The target is an anti-sigma factor antagonist from Actinomycetota, or possibly one domain of it: MDTFGTTASRSNGTAVVAVRGDVDLYTAPRLWEEIDAAIAGTPHELVIDLSGVSFLDSSGLSVLVKAHKRLRPVEGTVVIRGAAEQVYMALEISKLTSVLTVEAPARRSAT

The starting binder is a 72-residue minibinder: MELSPDDRLFLAVFRRAYREDPELMLEIVAAVYEEGDERKAEIIRSYAPEMPEEDREAVLRRMEEARRRAAQ

Here is the predicted structure of the unmutated complex.
């Protein structure tokens, strides 16, 4: 609850929004506000870093869909990075791993 | 039909894609059928009658494309 947070940075057309804590009905609007601000700069690439996210429900997944929609008219790319196993499972259950750009976990690159 | 929590999560994302990004919705349909996810295919079929006819036709076309690709 009080552990939810976002940080944002921008460099050379890449915007990074890092998220920590739970993304649910109560925190999703705050995440969207940060993403919306990042998109206003019309980045070529928006990285949504989920490495600090412990829980993500349909409200959070809907934010990812909305970000994807908002960048498409300007030909920007949304990249989902760092999802831990249970967050990655939510992306798989919703089919977002099949239709969005979702990076594999870095630790599993060997095989 | 009786929806589990996982089914509800998928349906919520599918409905949001349909409203906001129909191209993404169609890619989700294709992935479901190409991967043979029968449970999600059943959910899509149960939701399709709530759509306008032209949207249903687009979904059916995408399903058929995916089925043919999987058969090759």

The site on the target is mostly helical. It offers hydrophobic side chains (Leu61, Val65, Ile93, Leu96, Val99), several serines, and positive charges at Lys66, Lys69, Arg72 and the loop residue Lys95. The binder meets it mainly through helices 1 and 2. All structures and binding outcomes here come from computation, not experiment. Each mutant alters the binder and is compared with the parent sequence, the best design so far.

The first mutant combines p.Ser4Asp, p.Asp37Leu and p.Lys40Leu. Ser4 has no steady target contact, loop residue Asp37 forms a salt bridge with target Lys95, and Lys40 lies against target Ile93 and Lys95, hydrogen bonding to the Ile93 backbone. The mutant ranks far worse and yields no reliable pose. Losing the Asp37 charge pair may contribute, but the substitutions cannot be separated.

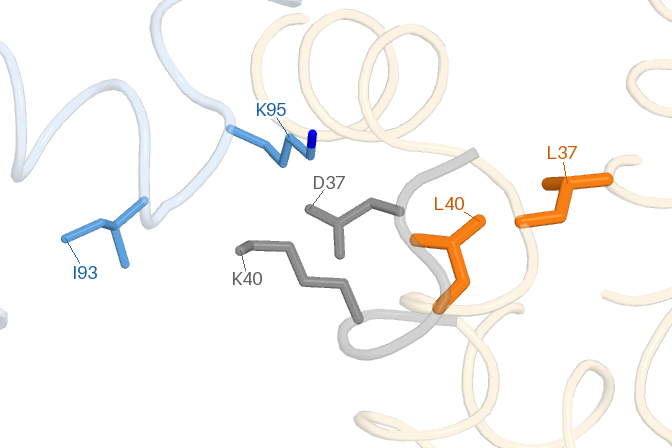
Substitutions p.Lys40Leu and p.Asp37Leu, overlaid on the parent's pose near target Ile93 and Lys95, with old side chains gray, new ones orange and target residues blue. In every panel, a dashed line is a polar contact in that particular model; a bond that most other predictions lack is treated as absent in the text.

In helix 1, p.Asp7Glu lengthens an acidic side chain that makes no lasting contact with the target. The modelled interface deteriorates. Glu7 makes none either, while binder Lys40 loses its backbone hydrogen bond, so any effect is probably indirect.

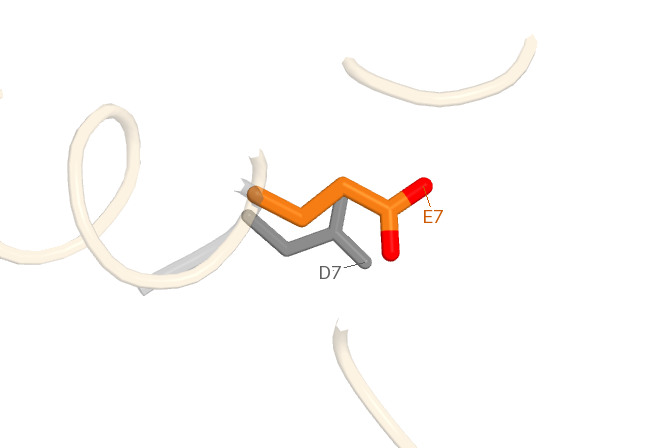
Substitution p.Asp7Glu, with no target residue close enough to draw.

Pro22, in helix 2, also stays clear of the target, and p.Pro22Leu replaces it. This mutant is superior by the score and becomes the parent sequence. Leu22 gains no contact. Leucine generally suits helices better than proline, so the benefit may lie in the binder's own fold.

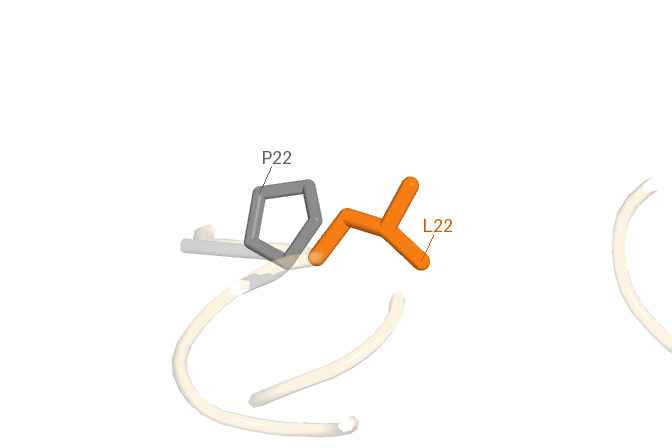
Substitution p.Pro22Leu, with no target residue within drawing range.

With p.Val13Leu, a helix 1 residue nestled against target Leu61, Ser94 and Leu96 grows by one carbon. This is predicted to destabilize the complex severely, and no dependable pose emerges. Since leucine is also hydrophobic, the likely problem is size or shape in a snug space.

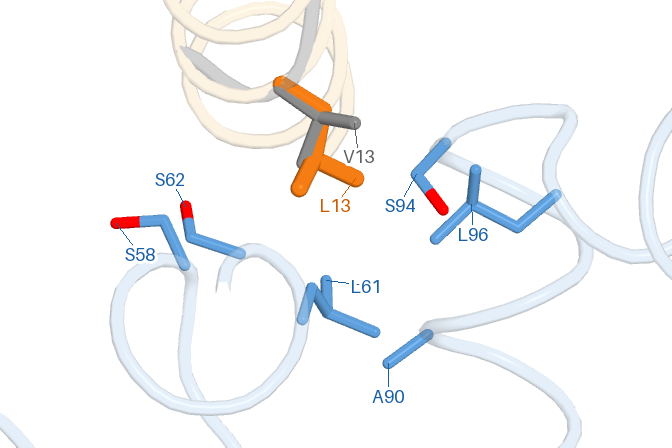
Substitution p.Val13Leu, overlaid on the parent's pose near target Leu61, Ser94 and Leu96.

Next come p.Leu9Thr, p.Phe10His and p.Glu35Asp together. Leu9 covers target Ser58, Leu61, Ala90 and Ile93, while Phe10 rests on target Ser94 and Lys95. Glu35, in helix 2, pairs with that lysine and hydrogen bonds to target Ser98. The mutant is far inferior by the score, with no trustworthy placement. Smaller, more polar residues plausibly weaken helix 1 packing, though the shortened acid could also matter.

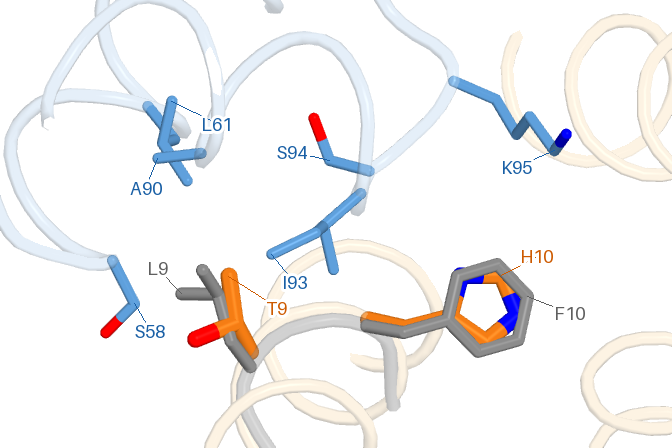
Substitutions p.Leu9Thr and p.Phe10His near target Leu61, Ile93, Ser94 and Lys95.

The pair p.Arg16Glu and p.Tyr47Phe alters helices 1 and 3. Arg16 touches target Ser62 and, in the starting model, lies near target Lys66; Tyr47 has no steady contact. The modelled interface improves, and both substitutions are carried forward. Glu16 still touches Ser62, and Phe47 remains off the interface. An acid should suit this positive neighbourhood better than arginine, but neither substitution is tested alone.

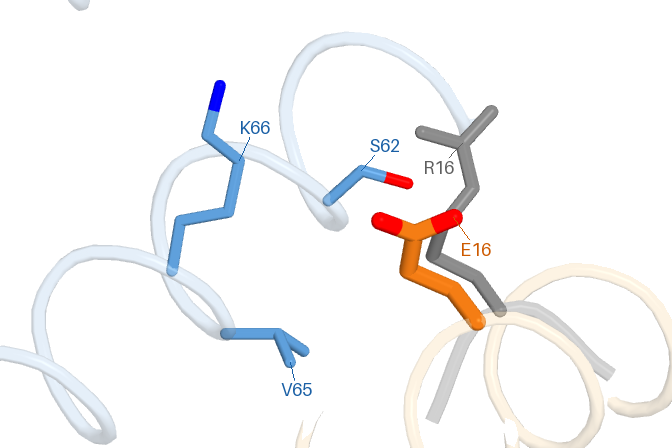
Substitution p.Arg16Glu near target Ser62, Val65 and Lys66.

Another charge reversal, p.Glu35Arg, changes the residue that bonds with target Lys95 and Ser98. It ranks worse. Both interactions vanish, as does binder Lys40's hydrogen bond, and Arg35 puts a positive charge beside Lys95. Trading attraction for repulsion is the likely cost.

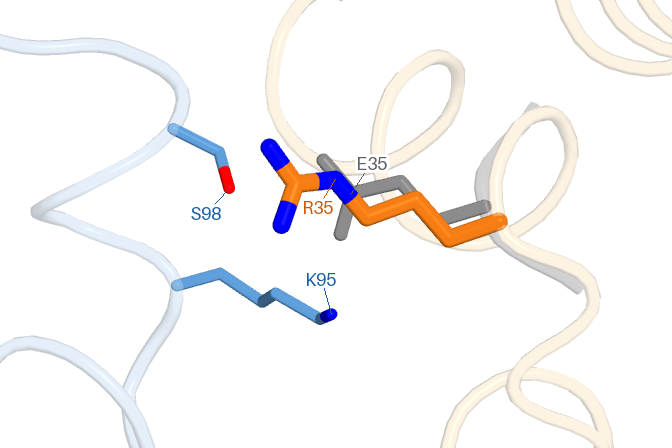
Substitution p.Glu35Arg near target Lys95 and Ser98.

Along helix 2, one mutant carries p.Glu27Met, p.Ala31Tyr and p.Glu35Thr. Glu27 leans on target Val99, Ala31 just grazes target Ser98 and Val99, and Glu35 holds target Lys95 and Ser98. The modelled interface deteriorates sharply. Met27 keeps its contact and Tyr31 reaches Lys95 and Ser98, but Thr35 disengages. Binder Asp37 also stops packing against Lys95, and Lys40 loses its hydrogen bond. Added bulk apparently cannot replace the polar network here, and may itself disturb it.

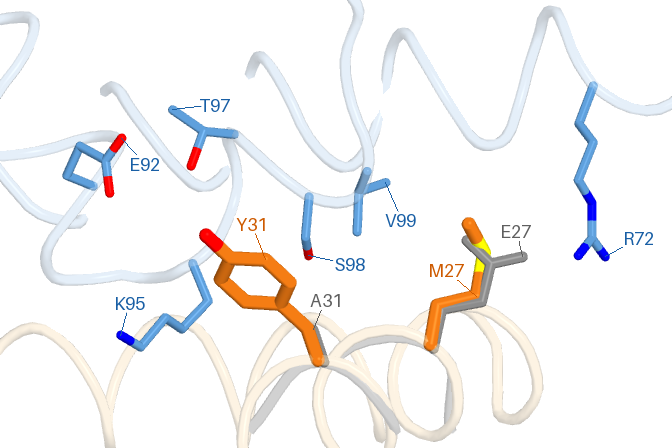
Substitutions p.Ala31Tyr and p.Glu27Met near target Lys95, Ser98 and Val99.

Another combination is p.Glu16Gln, p.Glu27Tyr and p.Glu35Asp, at glutamates that meet target Ser62, Val99, and Lys95 with Ser98, respectively. The result ranks much worse. Gln16 and Tyr27 retain their partners, and Asp35 keeps the salt bridge but not the Ser98 hydrogen bond. Binder Ile28 also leaves Val99. Reach may matter alongside charge at position 35, although the other substitutions could be responsible.

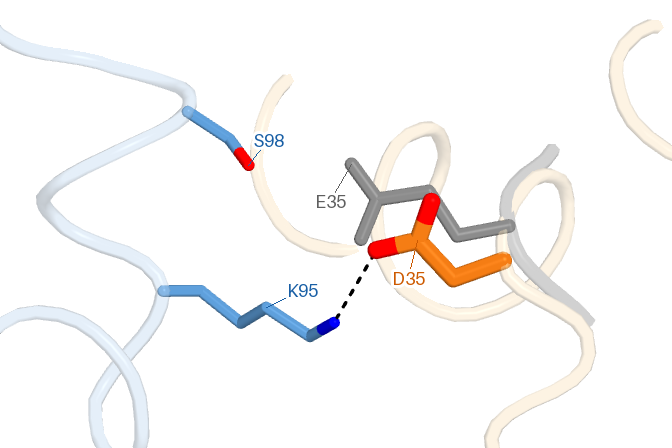
Substitution p.Glu35Asp near target Lys95 and Ser98.

Two aromatic rings enter with p.Leu9Phe and p.Glu23Phe. Leu9 sits against target Ser58, Leu61, Ala90 and Ile93, whereas Glu23 only brushes target Arg72. The pair is predicted to destabilize the complex greatly. Yet Phe9 adds target Asp57 to its partners, and Phe23 lies on Arg72. Binder Val13 reaches target Ser58 and Glu16 hydrogen bonds to target Ser62, while Lys40 loses its hydrogen bond. More contact evidently need not mean a better fit.

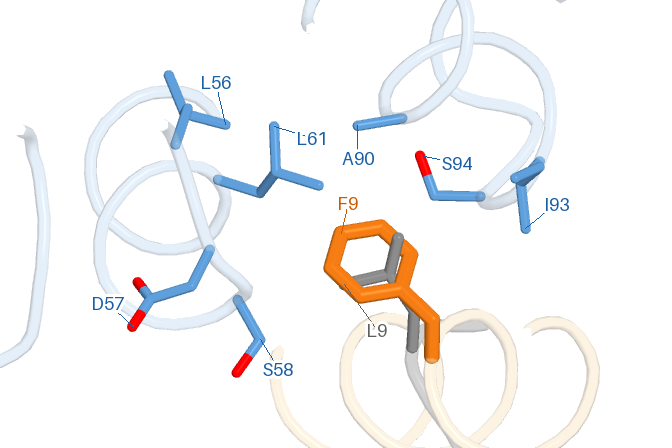
Substitution p.Leu9Phe near target Asp57, Ser58, Leu61, Ala90 and Ile93.

The following mutant joins p.Glu2Asn, p.Lys40Ala and p.Ala66Gly. Of these binder residues only Lys40, in helix 3, engages the target, packing against Ile93 and Lys95 and bonding to the Ile93 backbone. The set is predicted to stabilize the complex and becomes the parent sequence. Ala40 scarcely reaches Lys95, and Asn2 and Gly66 make no steady contact. Removing a positive charge beside Lys95 may help, though the credit cannot be assigned. The Lys40 hydrogen bond proves dispensable here, so its loss is a doubtful explanation for earlier setbacks.

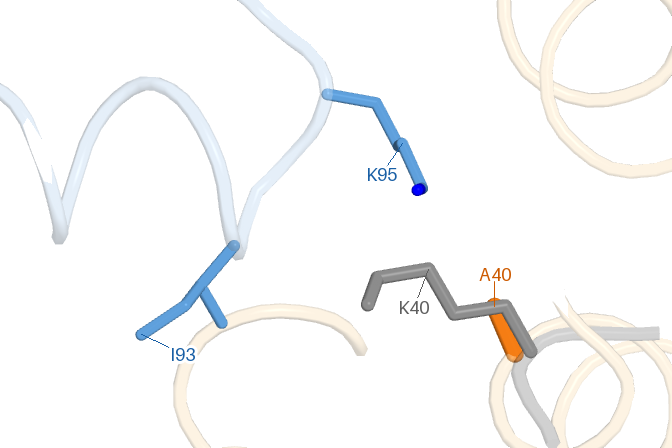
Substitution p.Lys40Ala near target Ile93 and Lys95.

Three acids change in p.Asp6Ser, p.Glu27Arg and p.Asp37His. Asp6 touches target Ile93, Glu27 touches target Val99, and Asp37 pairs with target Lys95. By the score, this mutant is markedly inferior. Ser6 and Arg27 keep their contacts, and Arg27 adds a hydrogen bond to the Val99 backbone, but His37 lets go of the target. The lost salt bridge and a more positive binder facing a positive site are plausible causes.

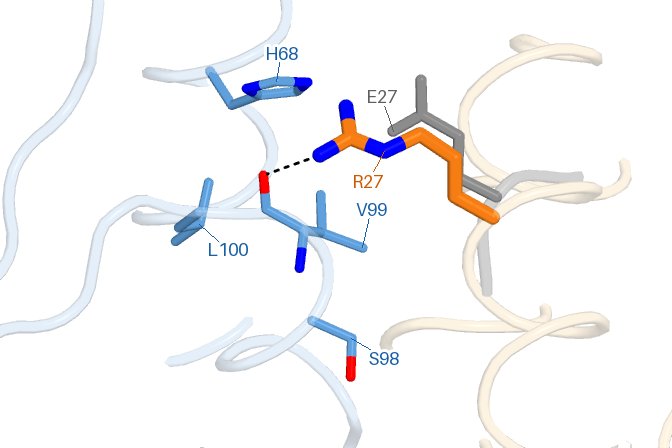
Substitution p.Glu27Arg near target His68, Ser98, Val99 and Leu100.

In p.Phe10Arg, p.Val13Arg and p.Glu23Gln, the original residues are Phe10 on target Ser94 and Lys95, Val13 on target Leu61, Ser94 and Leu96, and Glu23 at the fringe of target Arg72. The mutant ranks far worse, and its position on the target cannot be modelled with confidence. Long, charged arginines probably fit poorly in the tight hydrophobic centre and beside Lys95.

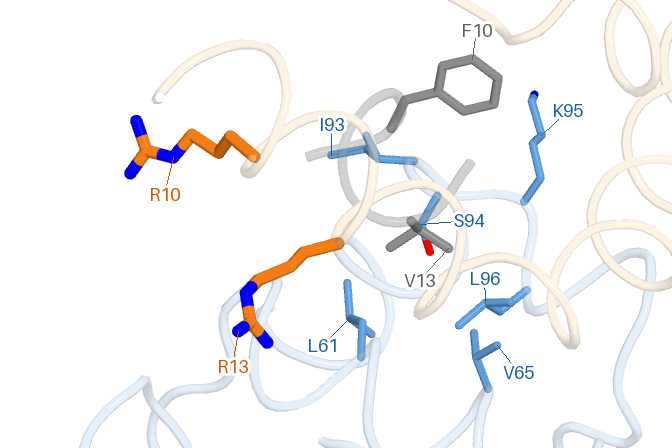
Substitutions p.Phe10Arg and p.Val13Arg, overlaid on the parent's pose near target Leu61, Ser94, Lys95 and Leu96.

Now p.Leu9Phe appears alone, in a parent where Leu9 contacts target Asp57, Ser58, Leu61, Ala90 and Ile93. The modelled interface deteriorates greatly. Phe9 touches the same residues, so contacts alone do not explain the drop. The rigid ring may match this surface less well than branched leucine, which could also account for the earlier double mutant.

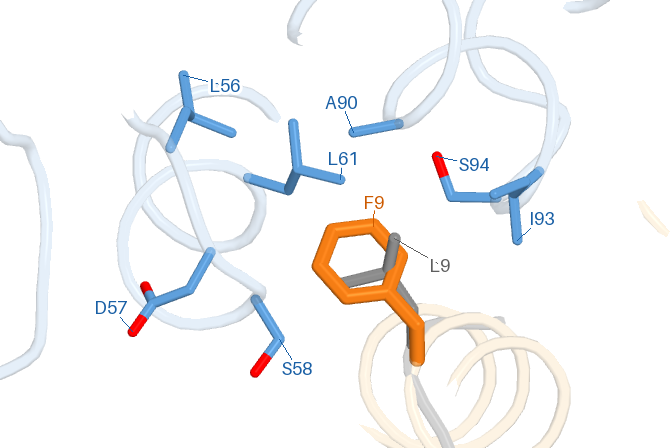
Substitution p.Leu9Phe among target Asp57, Ser58, Leu61, Ala90 and Ile93.

The substitution p.Ile28Val trims one carbon from a helix 2 residue spanning target Lys95 and Val99. It is predicted to destabilize the complex substantially. Val28 retains only Lys95, and other contacts shift: binder Val13 trades target Leu96 for Ser58, Ala17 meets target Ser62 and Val65, Glu16 leaves Val65, and Asp21 leaves target Lys69. Isoleucine's extra reach seems to keep the whole binder seated.

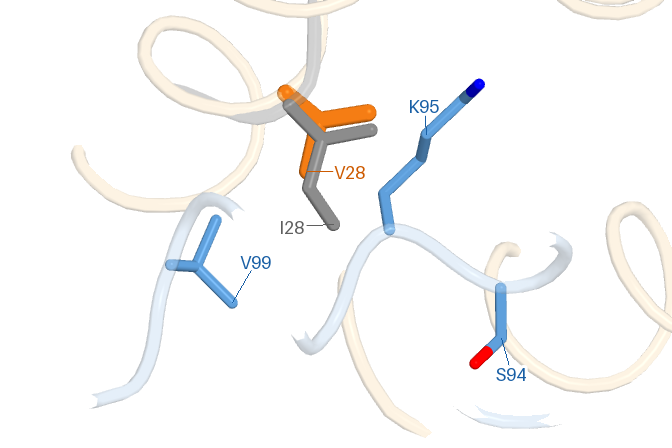
Substitution p.Ile28Val near target Ser94, Lys95 and Val99.

Larger side chains arrive with p.Ala12Leu, p.Glu20Tyr and p.Asp21Trp. Ala12 skims target Ser58, and Glu20 rests on target Lys66. Loop residue Asp21 contacts target Lys69 and forms a salt bridge with target Arg72. This mutant is far inferior by the score and has no credible pose. Crowding and the removal of acids from a basic patch may both contribute.

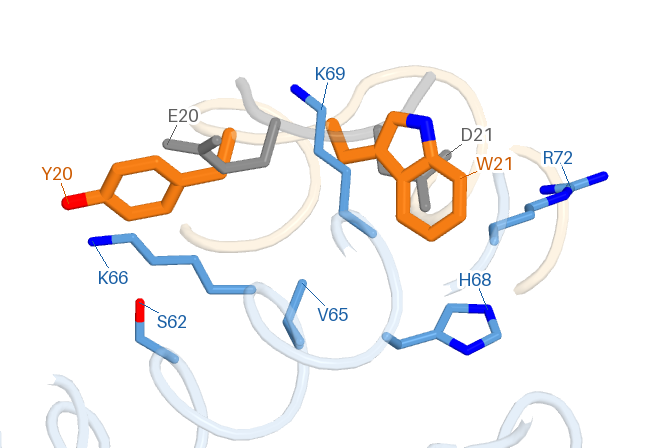
Substitutions p.Asp21Trp and p.Glu20Tyr near target Lys66, Lys69 and Arg72.

In helix 2, p.Val32Phe enlarges a residue that lies against target Lys95. The mutant ranks much worse. Phe32 still touches Lys95, but binder Leu24, Glu27 and Ile28 all lose target Val99, with Glu27 forming a salt bridge to target Arg72. The ring probably levers helix 2 away from its hydrophobic support.

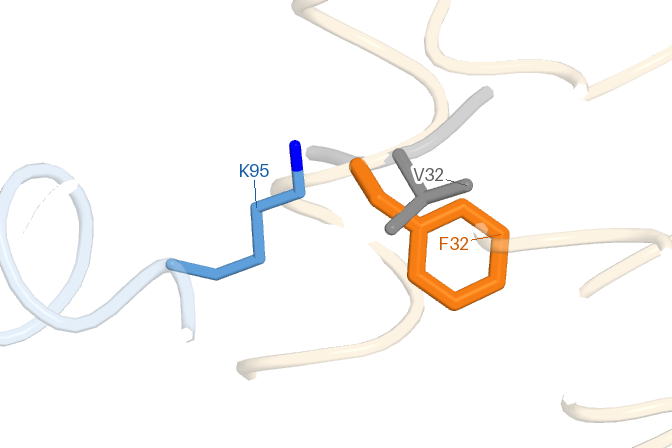
Substitution p.Val32Phe beside target Lys95.

The best design carries p.Glu2Asn, p.Arg16Glu, p.Pro22Leu, p.Lys40Ala, p.Tyr47Phe and p.Ala66Gly. It ranks far better than the start, and its interface is predicted with confidence.

Its sequence is: MNLSPDDRLFLAVFREAYREDLELMLEIVAAVYEEGDERAAEIIRSFAPEMPEEDREAVLRRMEEGRRRAAQ

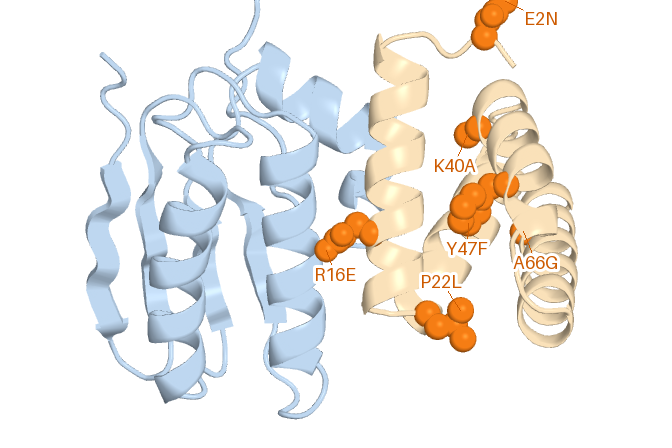
The whole final complex, with the target pale blue, the binder pale orange and side chains that differ from the start as orange spheres.

For this target, the predictions favor closely sized hydrophobic side chains at the centre. Binder Leu9 covers target Leu61, Ala90 and Ile93, Val13 fits against target Leu61 and Leu96, Ile28 reaches target Val99, and Val32 supports target Lys95. Single substitutions argue against enlarging positions 9, 13 or 32, or shortening position 28. Binder Phe10, on target Ser94 and Lys95, and Leu24, on target Val65, His68 and Val99, complete this surface, though neither is varied alone.

Around that centre, the predictions favor acids: binder Glu35 and Asp37 for target Lys95, Asp21 for target Arg72, and Glu16 and Glu20 toward target Lys66. The evidence is clearest for Glu35, which also bonds to target Ser98; the rest comes from combined substitutions, as does the support for alanine at binder position 40. Helix-friendly leucine is favored at binder position 22, away from the interface. Designs fare best in these models when they avoid positive charge beside target Lys95 and bulky rings that add contacts at the expense of fit.